# Substitutions in a minibinder against a bacterial PLAT domain-containing protein

The target is a bacterial PLAT domain-containing protein, or possibly one domain of it.

Target sequence: MNKILPYFAAEATLAMTLAGLASSTSGVGRQSDIVDNSVNRFKRIRLFIKTKLGTGPSADKGLYFYGLRGDKNATAHRTDNAGPSDAAITIINAELIGVIGTAAAPATGDVLLKEIIFEDPGPEWGIAAYHDTGVNLDATAGNHWVRWIGEDPEVQ

Starting binder sequence: SKEEEFQLYANAGFFGTFFFAKEYLKEEYGDNYTSEFVDADDDTRLIYYVFTNGKLYKVTFTWEKKYDKKEKRNYVQITMKEIRIS

Structure prediction before any mutation:
Amino acid sequence: MNKILPYFAAEATLAMTLAGLASSTSGVGRQSDIVDNSVNRFKRIRLFIKTKLGTGPSADKGLYFYGLRGDKNATAHRTDNAGPSDAAITIINAELIGVIGTAAAPATGDVLLKEIIFEDPGPEWGIAAYHDTGVNLDATAGNHWVRWIGEDPEVQ
Amino acid sequence: SKEEEFQLYANAGFFGTFFFAKEYLKEEYGDNYTSEFVDADDDTRLIYYVFTNGKLYKVTFTWEKKYDKKEKRNYVQITMKEIRIS
């Protein structure tokens, strides 16, 4: 063992089903579960997203990820039938936190990886996503995941 | 090919390995390299292509959470494997 890295808080998986998500130009996508941040009050959420393109994706398109904020009561979360089924999502008050673009020559099954920073998530947060790549995302659940860790940049 | 093992006292396997890999690549390949993080095949493998000194390597970091009974701590076992591609 040659190095000791800084101790981090425990990482978590975000419940977000990306497998099979249909392409949309009208905001049909999915939402994650909502994470309670009312106790920890993390000032930054670092997300890492893996997803896999479907068959015959279009060049110069994207996957669009939005940060969602709520209060700690049952105040209006974006409940657009999030889960395994595609549904219209409401992005009016959402913050665009990341975009993963397809390449100029994307291939069937390209793996896309992105580190996304969601600053100041508040007492409750989640994410929503849609994509316009022209094809369903890869259908295998294990080819997609979202991991996150909470950070407080003012604590070293 | 080359293979090395590391042990980190950390509770975050993926993020701990991700940050470890960034520092490892800088120390191992110095100032004269470029690298591309190209896959996290399942949640336990981080794959980089590293180009340095006219050579291309595939560098894989695999992590596993383990428990140190003597120290009563969780740690992350990281295995680095370097394979020259060209």

All structures and binding effects here are predicted by computer, and none is measured.

## Step 1: Phe19 to Ile, Glu27 to His

The binder is modified through Phe19 to Ile and Glu27 to His, and its predicted affinity falls sharply. In the binder's first helix, Phe19 rests against target Phe8 and Arg46, while Glu27 has no lasting contact. The variant cannot be placed reliably on the target. Losing the aromatic ring is a plausible cause, but the two substitutions cannot be separated. The starting design remains the incumbent.

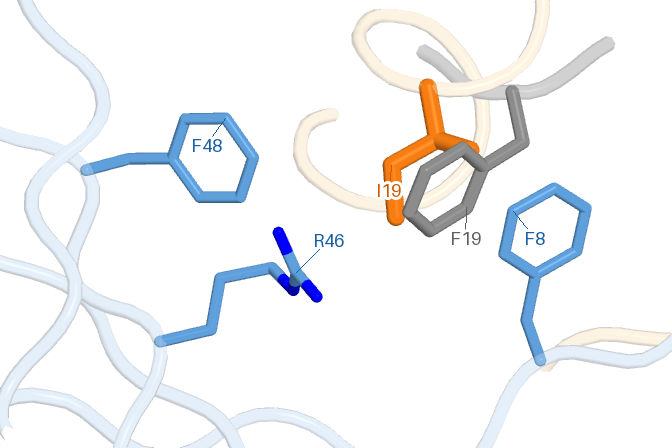
Binder Phe19 to Ile, with the old side chain gray, the new one orange, and target Phe8, Arg46 and Phe48 blue. Each close-up shows one of several predicted models, with close polar atoms joined by dashes; the text follows the consensus of the predictions, so the two can differ.

## Step 2: Phe20 to Gly, Asp41 to Gln

Phe20 to Gly with Asp41 to Gln leaves the binder's modelled hold looser than the incumbent's. Beforehand, binder Phe20 has no consistent partner and Asp41, on the second strand, only grazes target Lys50. Afterwards, no dependable binding arrangement emerges. The contacts explain little, although flexible glycine may destabilize the first helix. Neither substitution is kept.

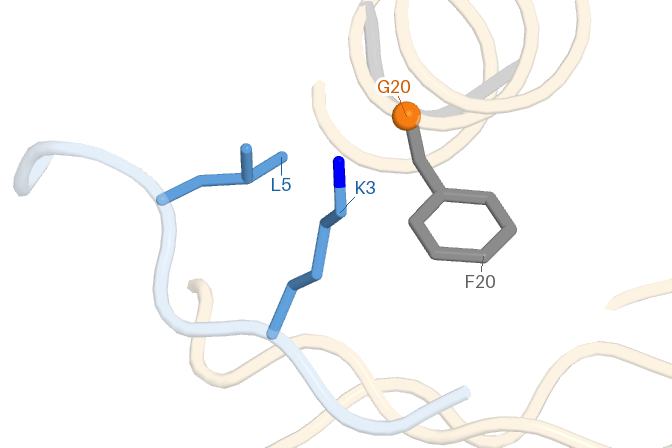
Binder Phe20 to Gly, with target Lys3 and Leu5.

## Step 3: Phe18 to Tyr, Thr62 to Asp

The variant with Phe18 to Tyr and Thr62 to Asp is predicted to be a better binder than the incumbent. Binder Phe18, in the first helix, lies against target Phe48 and Glu115. Tyrosine keeps the ring contact and adds a hydrogen bond to that glutamate, a natural partner for its hydroxyl. This is the likelier source of the gain, since binder position 62, on the fourth strand, has no lasting contact in either form. Both substitutions carry forward.

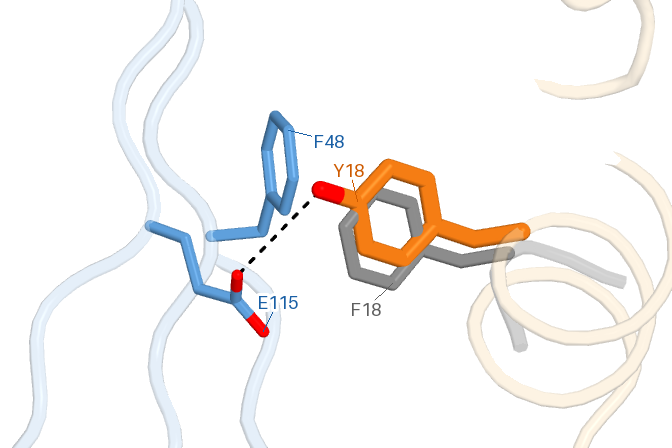
Binder Phe18 to Tyr, with target Phe48 and Glu115.

## Step 4: Tyr18 to Phe, Asp39 to Gly

With Tyr18 to Phe and Asp39 to Gly, computed binding is much weaker than in the incumbent. The pair removes the hydrogen bond to target Glu115 and the salt bridge from binder Asp39, on the second strand, to target Lys50. The variant has no trustworthy placement, and both polar losses may contribute. The incumbent stays.

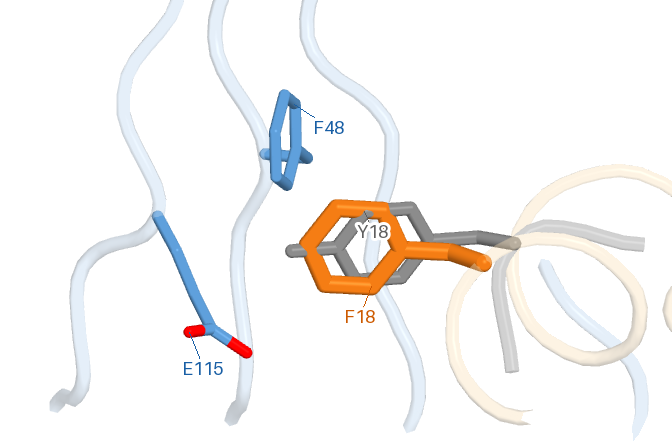
Binder Tyr18 to Phe, with target Phe48 and Glu115.

## Step 5: Phe6 to Ile, Lys65 to Tyr

For Phe6 to Ile with Lys65 to Tyr, the direction of predicted binding is upward. On the binder's first strand, Phe6 only brushes target Met1 and Asn2, whereas isoleucine settles against Asn2. On its fourth strand, Tyr65 just reaches target Glu11, where lysine had no regular contact.

Elsewhere, binder Asn11 gains a backbone-to-backbone hydrogen bond with target Glu11, and binder Ala12 and Phe15 pick up target Phe8 and Leu47, respectively. The benefit may come from this broader resettling, and neither substitution can take sole credit. Both are kept.

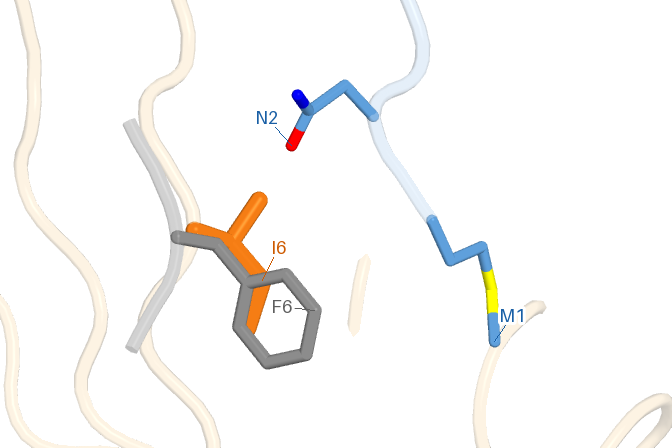
Binder Phe6 to Ile, with target Met1 and Asn2.

## Step 6: Tyr18 to Trp, Asp39 to Phe

The binder takes on Tyr18 to Trp and Asp39 to Phe, and its expected affinity falls steeply. Bulkier rings replace the hydroxyl that bonds to target Glu115 and the charge that pairs with target Lys50. No reliable complex is predicted, so lost polar pairing and crowding are only possible explanations. The incumbent is unchanged.

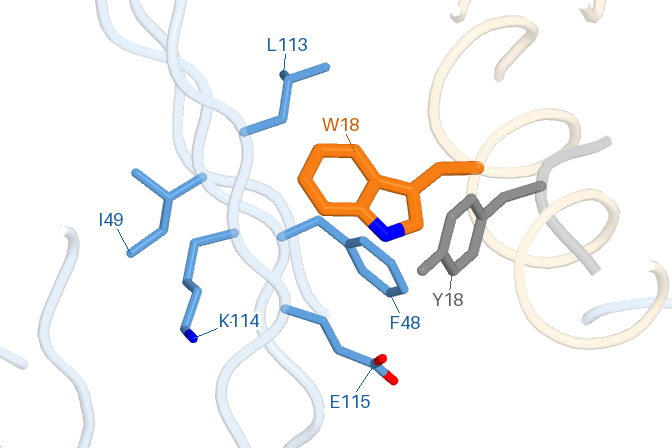
Binder Tyr18 to Trp, with target Phe48, Leu113 and Glu115 among the residues drawn.

## Step 7: Ala12 to Leu, Glu27 to Lys

Ala12 to Leu with Glu27 to Lys leaves the predicted grip far looser than the incumbent's. In the binder loop before the first helix, leucine keeps alanine's contacts with target Phe8 and Glu11 and adds target Ala10. However, the backbone bond between binder Asn11 and target Glu11 disappears, suggesting that the larger side chain shifts the loop. Binder position 27 still lacks a stable contact, but its charge reversal could matter too. Both are discarded.

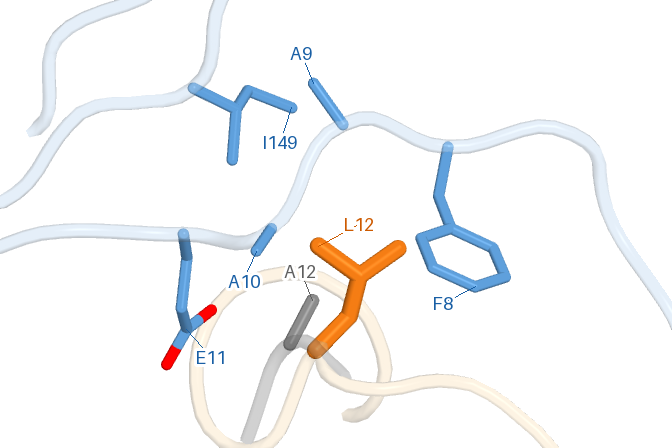
Binder Ala12 to Leu, with target Phe8, Ala9, Ala10, Glu11 and Ile149.

## Step 8: Glu27 to Met, Phe37 to Trp

The variant carrying Glu27 to Met and Phe37 to Trp is modelled as a far worse binder than the incumbent. On the binder's second strand, tryptophan meets target Phe48 and Leu113 just as phenylalanine does, but binder Ala40 loses its packing against target Trp145. The larger ring may displace the strand. Binder Met27 has no lasting contact, yet every variant lacking Glu27 fares badly, so an indirect effect remains possible. The incumbent stands.

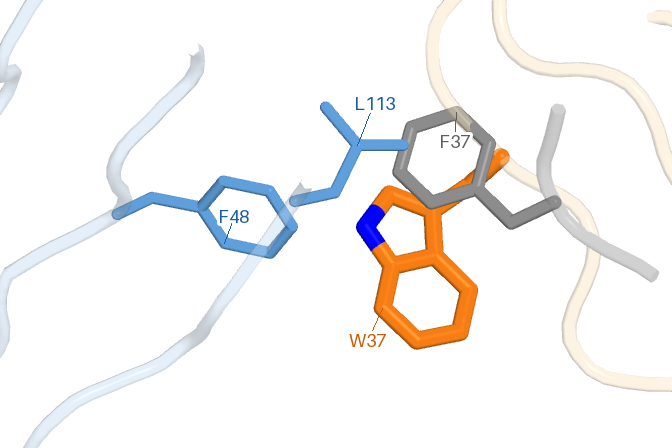
Binder Phe37 to Trp, with target Phe48 and Leu113.

## Step 9: Tyr18 to Ile, Val38 to Met

With Tyr18 to Ile and Val38 to Met, the predicted association is much weaker than in the incumbent. Isoleucine still meets target Phe48 but loses both packing and hydrogen bonding with target Glu115. Binder Val38 skims target Val111 and Leu113, and methionine skims only the latter. The contacts that binder Asn11, Ala12 and Phe15 gained in step 5 also vanish. Losing tyrosine is the likelier cause, though it is not isolated. Neither substitution is retained.

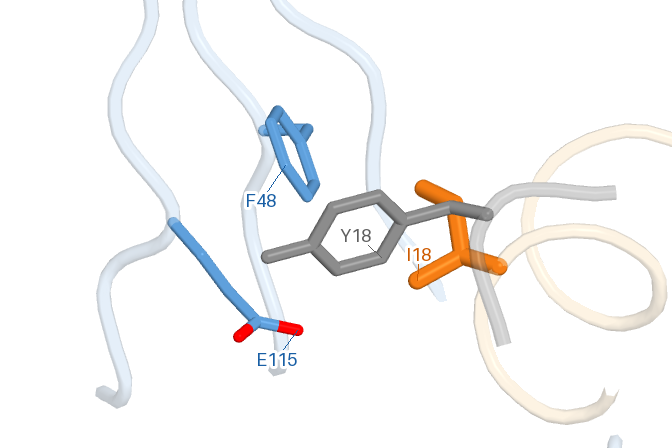
Binder Tyr18 to Ile, with target Phe48 and Glu115.

## Step 10: Asp42 to Pro

Asp42 to Pro moves computed binding upward. In the binder loop after the second strand, aspartate makes only glancing contact with target Trp145 and Arg147, while proline sits against Trp145. Its nonpolar ring probably suits the indole surface and may stiffen the loop.

The backbone hydrogen bond of binder Ala40 switches from target Lys50 to Trp145. Binder Asn11 gives up its packing with target Ala10 and its backbone bond with target Glu11, so that bond appears dispensable here. Proline joins the incumbent.

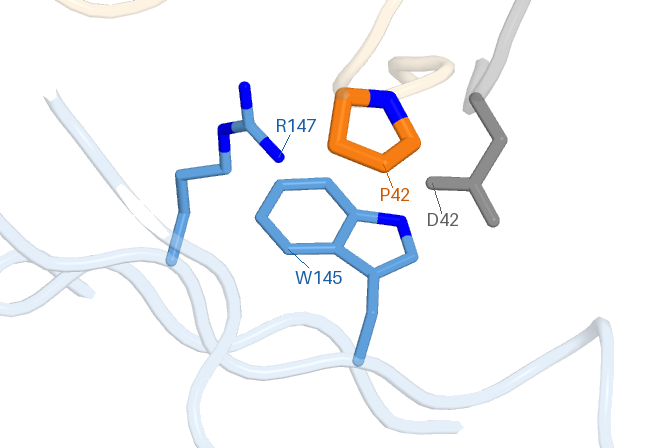
Binder Asp42 to Pro, with the old binder laid onto the new pose beside target Trp145 and Arg147.

## Step 11: Asn11 to Pro, Phe37 to Met

The binder is altered through Asn11 to Pro and Phe37 to Met, and its predicted affinity holds about steady. Binder Asn11 lies against target Phe8 and hydrogen-bonds to its backbone, whereas proline only brushes target Tyr7, Ala9 and Ala10. Methionine preserves the hydrophobic contacts with target Phe48 and Leu113. Both substitutions seem tolerated, although opposing effects could cancel. The incumbent stays.

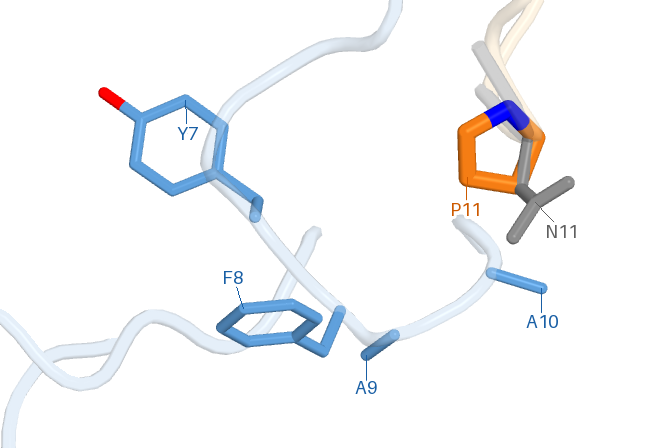
Binder Asn11 to Pro, with target Tyr7, Phe8, Ala9 and Ala10.

## Step 12: Phe37 to Leu, Asp39 to Leu

Phe37 to Leu with Asp39 to Leu leaves the computed hold far looser than the incumbent's. Binder Leu37 retains target Phe48 and Leu113, but Leu39 forfeits the salt bridge to target Lys50 and finds no stable replacement. Binder Ala40 gains target Leu113 while losing its hydrogen bond to target Trp145, and the salt bridge from binder Asp43 to target Arg147 breaks. The missing charge at position 39 is the main suspect. The pair is dropped.

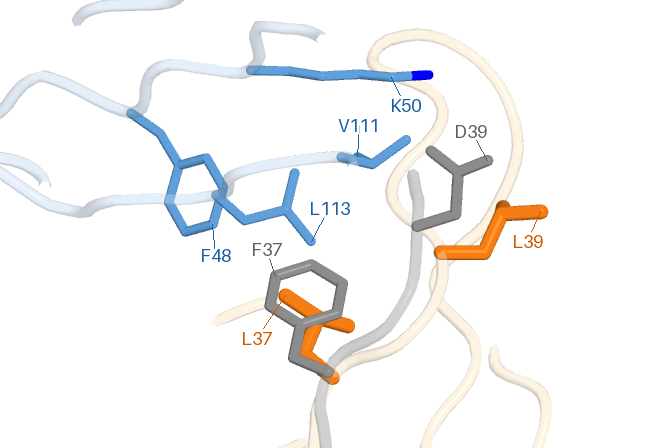
Binder Phe37 to Leu and Asp39 to Leu, with target Phe48, Lys50, Val111 and Leu113.

## Step 13: Gln7 to Thr, Pro42 to Asp

The variant with Gln7 to Thr and Pro42 to Asp is expected to bind far worse than the incumbent. On the binder's first strand, threonine turns faint contacts into backbone hydrogen bonds with target Met1 and Lys3 and packing with target Asn2. Meanwhile, binder position 42 loses target Trp145, and the hydrogen bond of binder Ala40 returns to target Lys50. Given step 10, removing proline probably contributes, and the new contacts at the target's terminus do not compensate. Neither substitution is kept.

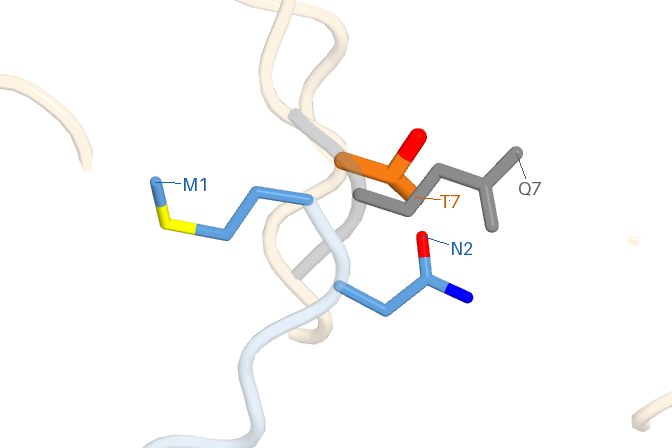
Binder Gln7 to Thr, with target Met1 and Asn2.

## Step 14: Asn11 to Gln, Asp39 to Ile

With Asn11 to Gln and Asp39 to Ile, modelled binding is much weaker than in the incumbent. Glutamine trades target Phe8 for Ala10, and isoleucine trades the salt bridge for packing with target Leu113 and Trp145. Binder Asp41 now pairs with target Lys50 and binder Asp43 meets target Trp145, but binder Ala40 and Pro42 lose that tryptophan. A replacement salt bridge apparently does not make up for the rearrangement. The incumbent remains.

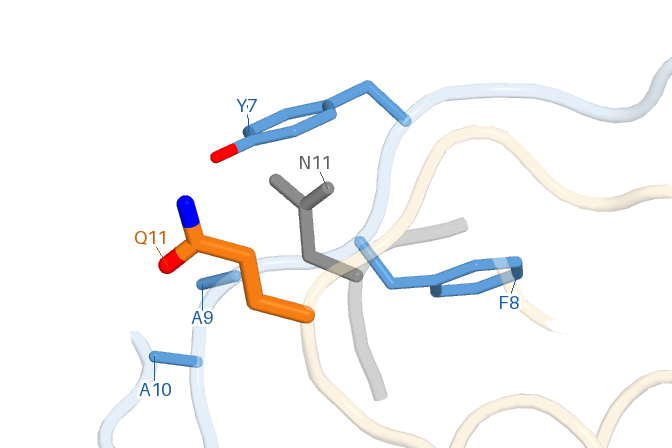
Binder Asn11 to Gln, with target Tyr7, Phe8, Ala9 and Ala10.

## Step 15: Phe37 to Leu

For Phe37 to Leu alone, predicted binding shows no clear shift. Leucine covers target Phe48 and Leu113 as phenylalanine does, so an aromatic ring seems unnecessary here. This also points to Asp39 to Leu as the damaging substitution in step 12. The incumbent keeps Phe37.

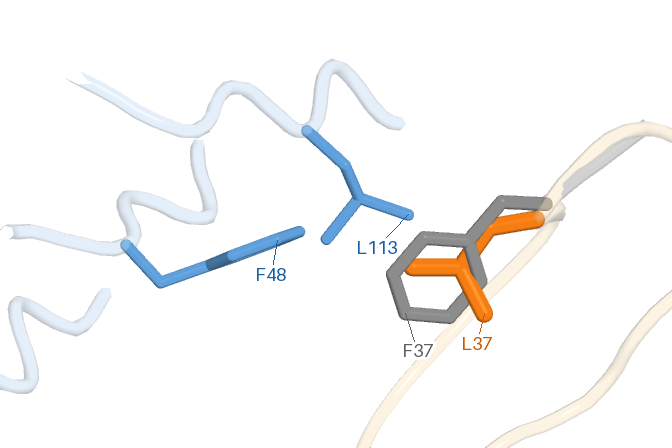
Binder Phe37 to Leu, with target Phe48 and Leu113.

## The final design

The best design is the incumbent from step 10, which is predicted to bind far better than the start. It carries Phe6 to Ile, Phe18 to Tyr, Asp42 to Pro, Thr62 to Asp and Lys65 to Tyr.

Final binder sequence: SKEEEIQLYANAGFFGTYFFAKEYLKEEYGDNYTSEFVDADPDTRLIYYVFTNGKLYKVTFDWEYKYDKKEKRNYVQITMKEIRIS

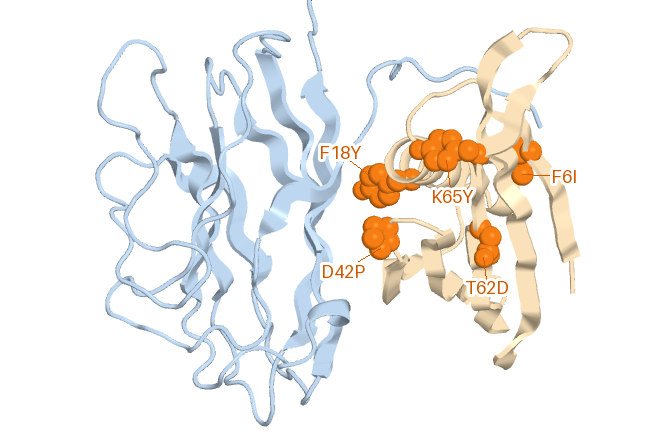
The final complex, with the target pale blue, the binder pale orange, and side chains that differ from the start as orange spheres.

## What this target wants from a binder

The predictions favor an aromatic helix face over target Phe48 and its neighbors. Binder Phe14 and Phe15 cover target Phe48 and Arg147 and, with binder Gly13, offer backbone hydrogen bonds to target Glu11, though none of the three is varied. Binder Phe19 rests against target Tyr7 and Arg46. At binder position 18, tyrosine appears best, supplying a ring for target Phe48 and a hydroxyl for target Glu115.

Along the binder's second strand and the following loop, the predictions favor phenylalanine, leucine or probably methionine at 37, aspartate at 39 for target Lys50, and proline at 42 for target Trp145. Binder Ala40 also engages that tryptophan, and binder Asp43 pairs with target Arg147.

The clearest change to avoid is replacing binder Asp39 with a nonpolar residue. Variants with leucine at 12, isoleucine at 18 or 19, tryptophan at 18 or 37, glycine at 20, or a replacement for Glu27 also have weaker predicted binding, but those cautions rest on paired substitutions.